Biochemist: The target is the epoxyqueuosine reductase QueH from an Omnitrophica bacterium: MKLLVHTCCAPCAMSVFHETRKKNIRAIGFFYNPNIHPSNEFKKRETYTKYLFKKEKSLFIRHRSPAEEFFLITSIFPEAPARCEACWMLRLRKTAEFAKKKRFNAFTTTLLASPYQNHEKIKAIGEYLAKEQEIDFYYRDFRVFFKEAHAQARRDGVYCQNYCGCVFSMIEREEEKNKKAAGHRSQVTG

The starting minibinder is: MTREEARRVADEVIRHPADMYEILKDLSDEDLEMVIEELKRSKKKSPEVRLGAIKFIRMQIKRR

Predicted structure:
Amino acid sequence: MKLLVHTCCAPCAMSVFHETRKKNIRAIGFFYNPNIHPSNEFKKRETYTKYLFKKEKSLFIRHRSPAEEFFLITSIFPEAPARCEACWMLRLRKTAEFAKKKRFNAFTTTLLASPYQNHEKIKAIGEYLAKEQEIDFYYRDFRVFFKEAHAQARRDGVYCQNYCGCVFSMIEREEEKNKKAAGHRSQVTG
Amino acid sequence: MTREEARRVADEVIRHPADMYEILKDLSDEDLEMVIEELKRSKKKSPEVRLGAIKFIRMQIKRR
């Protein structure tokens, strides 16, 4: 089975490889993330993810990720949760279209490895796109591997980031720090 | 800042939208409002991309 893996970062991709190695699935990375800011964060995530796929002897596809495509989304949906849902749709639609055009058997996403994001919404988007593009969505709950994958990433010196990557989430995180000083807890968005 | 300086900042944001937080983070609210006005005047990129940048700047002003 040839599986196109939308890849947001190296630690989450390690969670996916935990499953695909066990099942002898040919996983091919697809890096399309117009939401990752600033440019040095994008480059850092791309670089570490490319290195991981090279270590796994797996192909890694870098797709153009112009930030303009993200800001088109936020011109309509500037606030969470709708911003994040539209961002997932943007990235996963591109992945599904590429997988169909290049005759992959299925697509999946490293976003399914995050315990901080709306897993059921990401799953529903993947299932919707499978019907829209007439290609299989490989669903697994990769969250079960999150802690081990991140622990291994830290041991290996792999970059482990602390936000989803988008400039809006950076500002929302700063606002939550201010509210935390005032005694409120906040929702992580991405 | 002068209007010319604000236009140069707006052009930089349009050219490098992934880096707009770093470009804008040290500007005063008054300077950010001038950058918003230059983004509104600009004909560069699609109106939706410019509006997305404006909405980010407004969120930054509102939240600090």

Structural biologist: Every structure and binding outcome we discuss is computed rather than measured.

Biochemist: How does D19N/R63N change the binder's engagement with the target?

Structural biologist: It weakens predicted engagement. In the binder's loop, N19 keeps the aspartate's hydrogen bonds to target S39. In helix 4, N63 still touches target I171 and E175 but loses the arginine's salt bridge to E175. That may be the cost, though neither mutation appears alone.

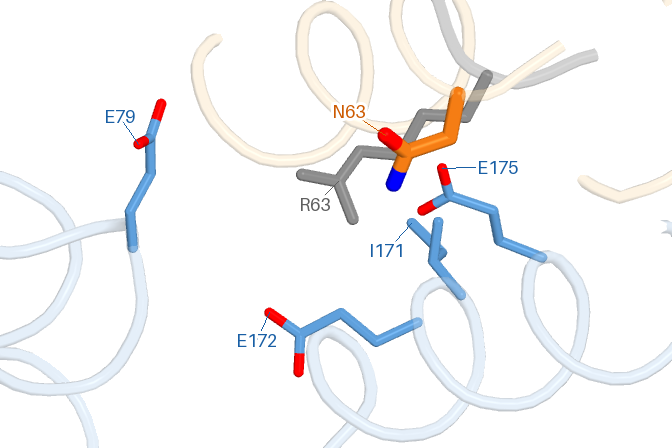
R63N near target I171 and E175, with the old side chain gray, the new one orange and target residues blue. Only one of the repeated predictions is pictured each time, with dashes for its possible hydrogen bonds; some don't hold up in repeat predictions, and the text doesn't count them.

Biochemist: Is the E48Q/A53M mutant worse at binding than the starting design?

Structural biologist: No, it is predicted to be better, and both mutations carry forward. In helix 4, A53 has no steady contact, whereas M53 reaches target F71. Q48 only grazes target L72, against which E48 rests. A flexible, nonpolar methionine plausibly suits the aromatic ring, but the pair shares the credit.

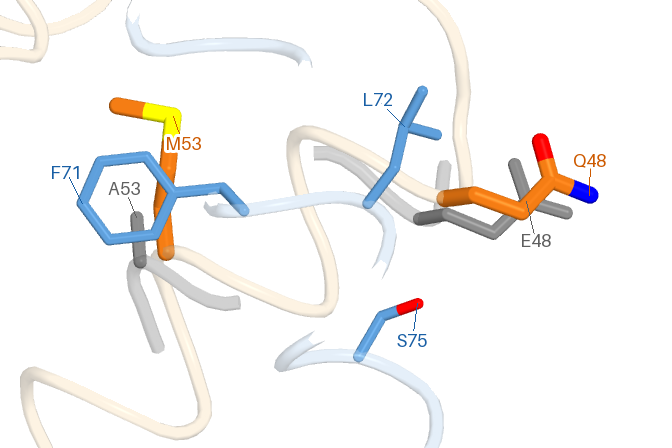
E48Q/A53M beside target F71, L72 and S75.

Biochemist: Should I expect P17L to leave binding intact?

Structural biologist: No, the prediction changes greatly for the worse. The binder's P17 sits in a loop against target A67 and F71, and with leucine no reliable bound arrangement emerges. Proline restricts the backbone, so it may hold this loop in shape.

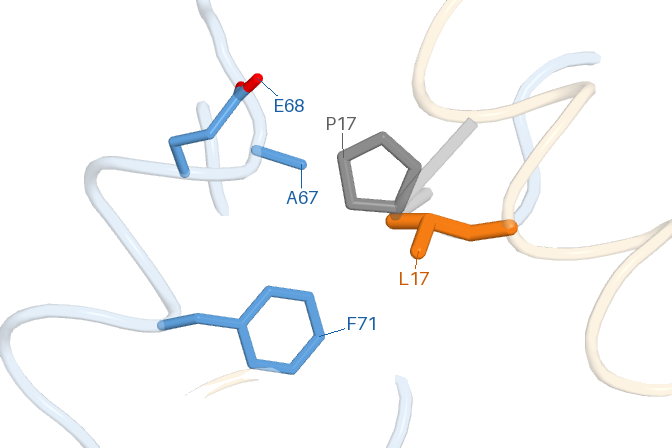
P17L laid onto the earlier design's pose, near target A67, E68 and F71.

Biochemist: Does G52Y retain less affinity than the best design so far?

Structural biologist: Yes, far less in the prediction. G52, in helix 4, just brushes target F71, T74 and S75. Tyrosine presses against target F71, L72 and S75, while the binder's P17 loses target F71. I infer that the ring is too bulky where the helices approach closely.

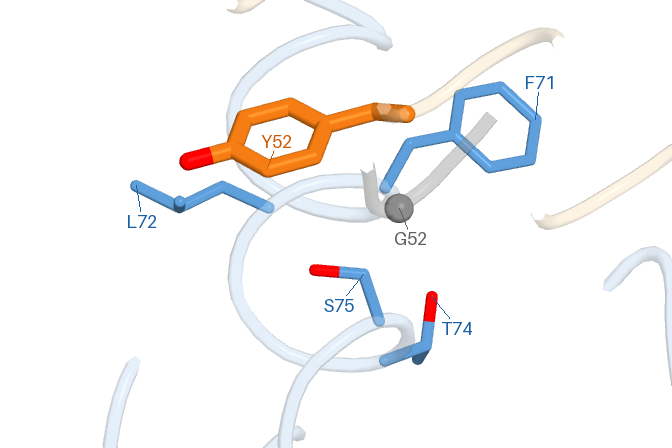
G52Y among target F71, L72, T74 and S75.

Biochemist: Does E22Q improve affinity?

Structural biologist: No, predicted affinity is about steady, so E22 stays. Glutamate and glutamine alike only skim target P38 from helix 2, suggesting that this charge matters little.

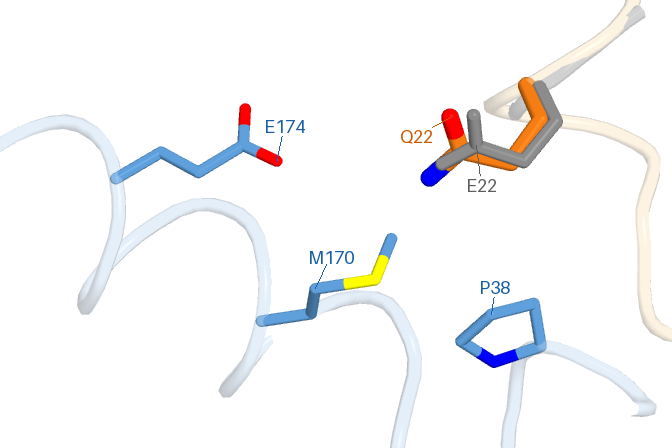
E22Q near target P38, M170 and E174.

Biochemist: What does K45Y/F56I do to engagement?

Structural biologist: It weakens it in the model. Y45, in a binder loop, still lies against target E68 but cannot form the lysine's salt bridge. In helix 4, F56 nestles against target V167, F168 and I171; isoleucine gives up I171 and adds target F71 and T74. Either mutation could be responsible.

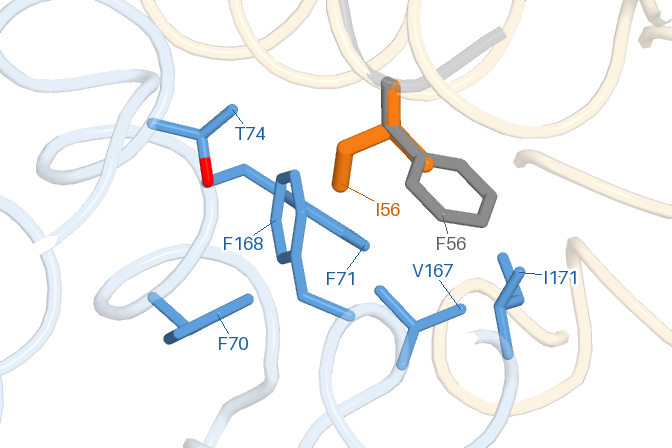
F56I with target F71, T74, V167, F168 and I171.

Biochemist: Is D19T a worse binder than the best design so far?

Structural biologist: No, it is predicted to be roughly equivalent, and D19 stays. Threonine loses the hydrogen bonds to the backbone and side chain of target S39, making only glancing contact. Those bonds seem dispensable with a small polar replacement, although a new one from the binder's G52 backbone to target T74 may compensate.

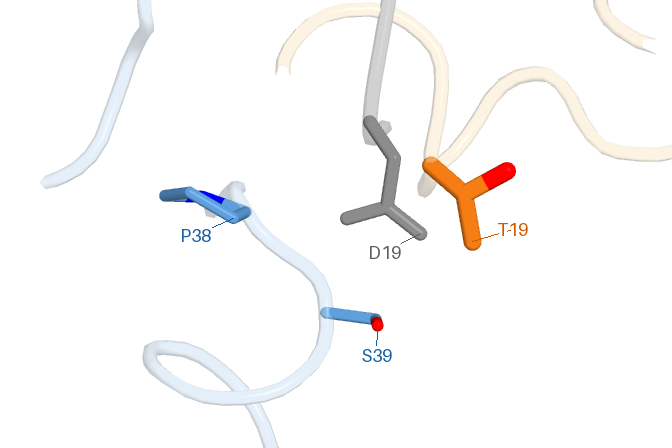
D19T beside target P38 and S39.

Biochemist: Would A18E leave binding intact, or change it?

Structural biologist: It leaves predicted binding about intact and is not kept. Alanine in this loop touches target H37, while glutamate leans on target S39 instead, apparently an even trade.

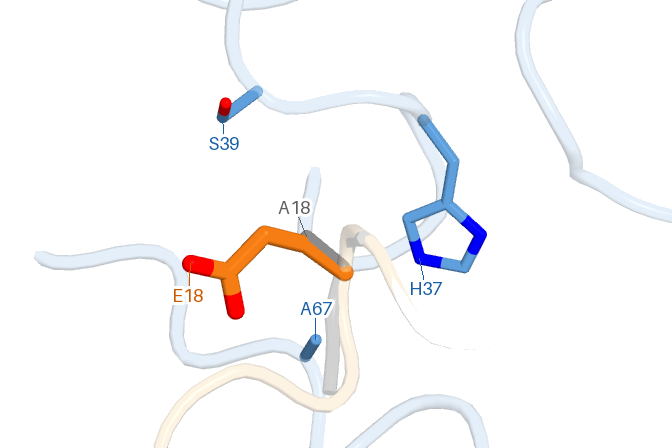
A18E near target H37, S39 and A67.

Biochemist: Does V49T hold less affinity than the best design so far?

Structural biologist: Yes, its computed affinity is lower. V49, in helix 4, fits against target E68 and L72, but threonine keeps only E68. The two side chains are similar in size, so swapping a methyl for a hydroxyl probably spoils a hydrophobic contact with the leucine.

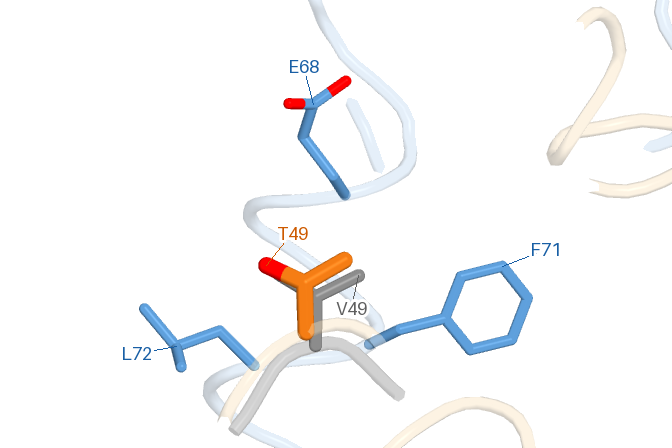
V49T beside target E68, F71 and L72.

Biochemist: Can you tell me whether I14W/K45L improves affinity?

Structural biologist: Predicted affinity hardly moves, and neither mutation is kept. In helix 1, tryptophan only grazes target E68, as isoleucine does. L45 loses both the lysine's packing and its salt bridge with that glutamate. The bridge therefore looks optional, which tentatively points to F56I or the tyrosine itself in the earlier K45Y/F56I result.

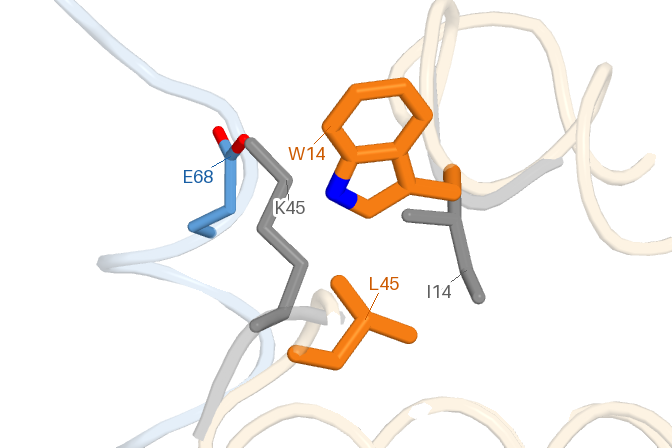
I14W/K45L near target E68.

Biochemist: How does L51K affect engagement?

Structural biologist: Modelled engagement is essentially unchanged, so L51 remains. Both side chains rest on target S75 from helix 4. Lysine's long hydrocarbon stem can presumably stand in for leucine beside this small polar residue.

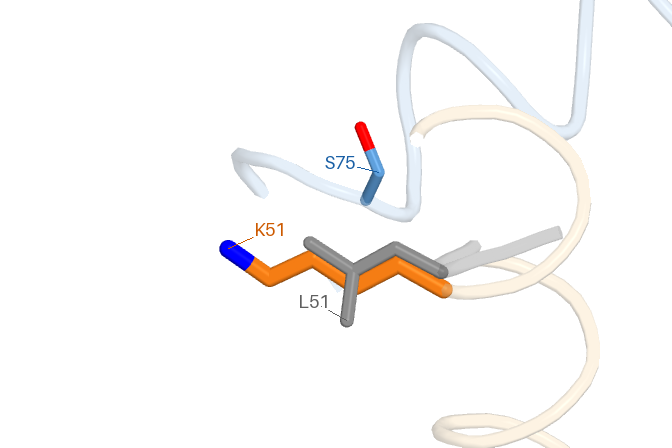
L51K beside target S75.

Biochemist: Is E33Q worse at binding than the best design so far?

Structural biologist: No, it is predicted to bind better and carries forward. Neither glutamate nor glutamine at this helix 3 position makes steady contact with the target. Elsewhere, the binder's G52 backbone gains a hydrogen bond to target T74, and its M59 shifts from target P78 and E79 to F168. Similar shifts occur in mutants with no gain, so the contacts don't explain this result.

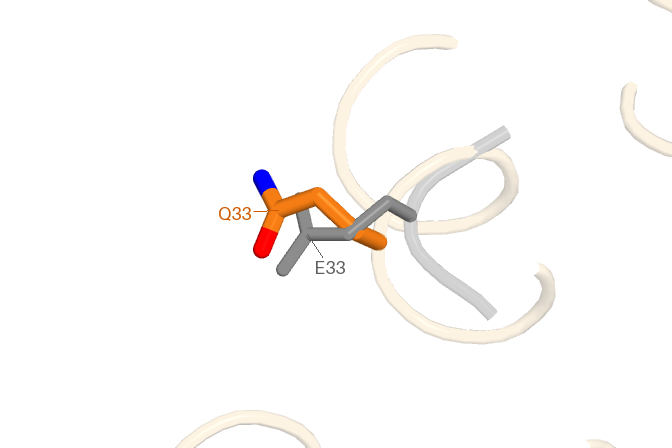
E33Q, with no target residue close enough to be drawn.

Biochemist: Should I expect G52A/M53Q to change binding?

Structural biologist: It should leave binding about intact, by the prediction, and the pair is not kept. A52 trades the glycine's backbone hydrogen bond to target T74 for packing against target F71 and L72, while Q53 loses the methionine's contact with F71. The effects may cancel. At least in this pairing, position 52 has room for a methyl group.

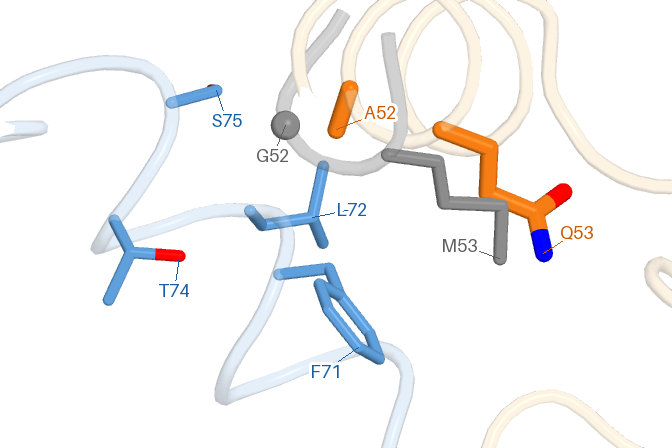
G52A/M53Q near target F71, L72, T74 and S75.

Biochemist: Does V49I/F56Q retain less affinity than the best design so far?

Structural biologist: Yes, predicted affinity is much lower. I49 loses target L72 and scarcely reaches target E68. Q56 leaves the target's V167, F168 and I171 to touch its F71 and hydrogen-bond to its T74. A polar amide probably replaces the ring poorly on that hydrophobic patch, but both positions lose packing, so I can't divide the blame.

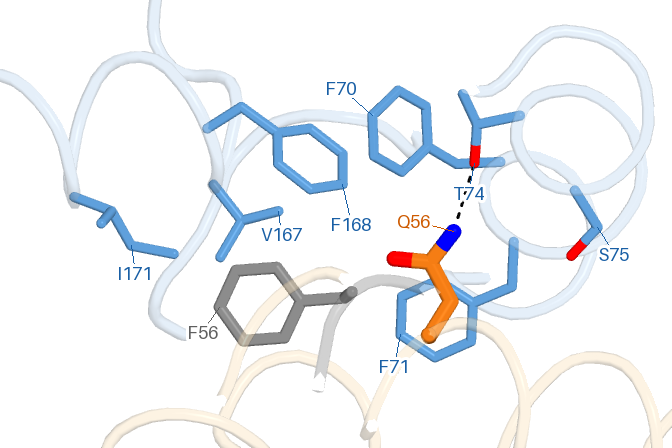
F56Q with target F71, T74, V167, F168 and I171.

Biochemist: Does affinity improve with D19F?

Structural biologist: No, it is predicted to drop sharply. Phenylalanine lies against target S39 without the aspartate's hydrogen bonds, and the binder's E22 bonds to that serine instead. The binder's P17 also loses target A67, and its Y21 loses target I171. Since threonine gives up the same bonds at little cost, the likelier problem is a bulky ring disturbing the fit.

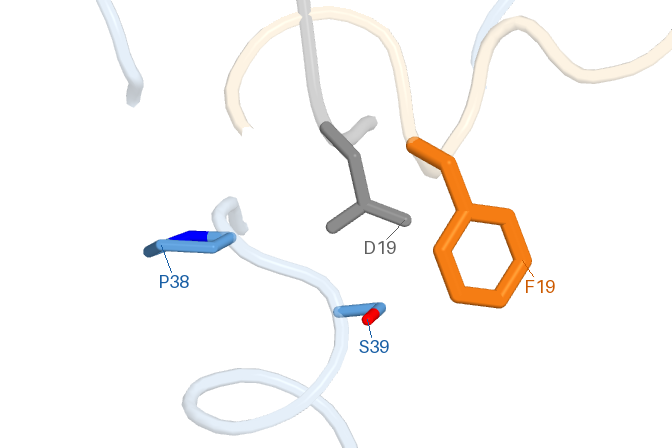
D19F beside target P38 and S39.

Biochemist: How would D19F/F56Y change engagement?

Structural biologist: It greatly weakens predicted engagement relative to the best design so far. F19 again replaces hydrogen bonding to target S39 with packing, while Y56 keeps the phenylalanine's contacts with target V167, F168 and I171. D19F alone is enough for a large loss, so this shows little about tyrosine except that it brings no rescue.

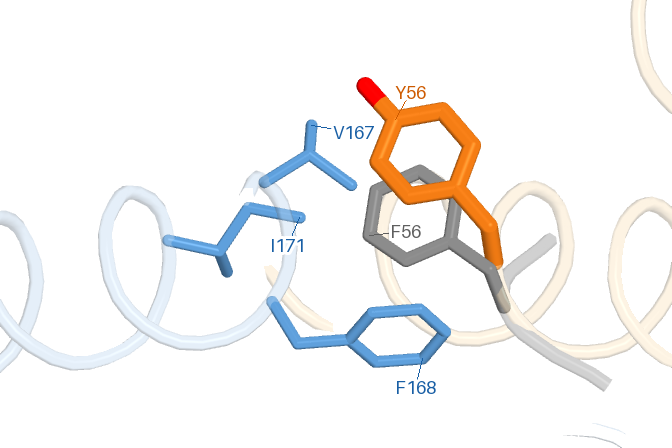
F56Y against target V167, F168 and I171.

Biochemist: Which design comes out best overall?

Structural biologist: The one carrying E33Q/E48Q/A53M. It has a confidently modelled interface and is predicted to bind far better than the starting design. Its sequence is: MTREEARRVADEVIRHPADMYEILKDLSDEDLQMVIEELKRSKKKSPQVRLGMIKFIRMQIKRR

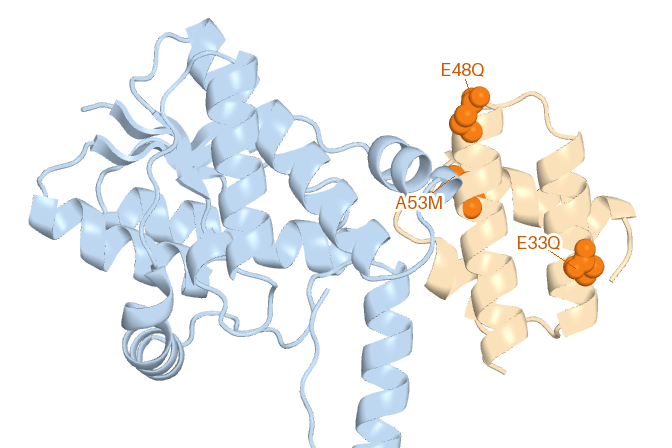
The final complex, with the target pale blue, the binder pale orange and side chains that differ from the start as orange spheres.

Biochemist: What does this target want from a binder?

Structural biologist: The predictions favor nonpolar side chains on two helical patches. On the first, the binder's P17, M20 and M53 gather around target F71, and its V49 meets target L72. The clearest evidence supports proline at 17 and valine at 49. Methionine at 53 helps only as far as we can judge from its pairing with Q48. Position 52 should stay small, with glycine allowing a backbone hydrogen bond to target T74.

On the second patch, the binder's Y21, F56 and M59 together cover target V167, F168, M170 and I171. An aromatic ring at 56 appears to suit it, though that position never changes alone.

Among polar contacts, the predictions favor a small polar residue at binder position 19 beside target S39 and, less certainly, R63 opposite target E175. The binder's K55 hydrogen-bonds to the backbone of target S75 but is untested. Binder positions 18, 22 and 51 tolerate the replacements tried, as do 14 and 45 in the I14W/K45L pair, and glutamine is favored at 33 for no evident structural reason. The mutations to avoid are bulky rings at 19 or 52, leucine for the proline at 17, and a polar side chain at 49.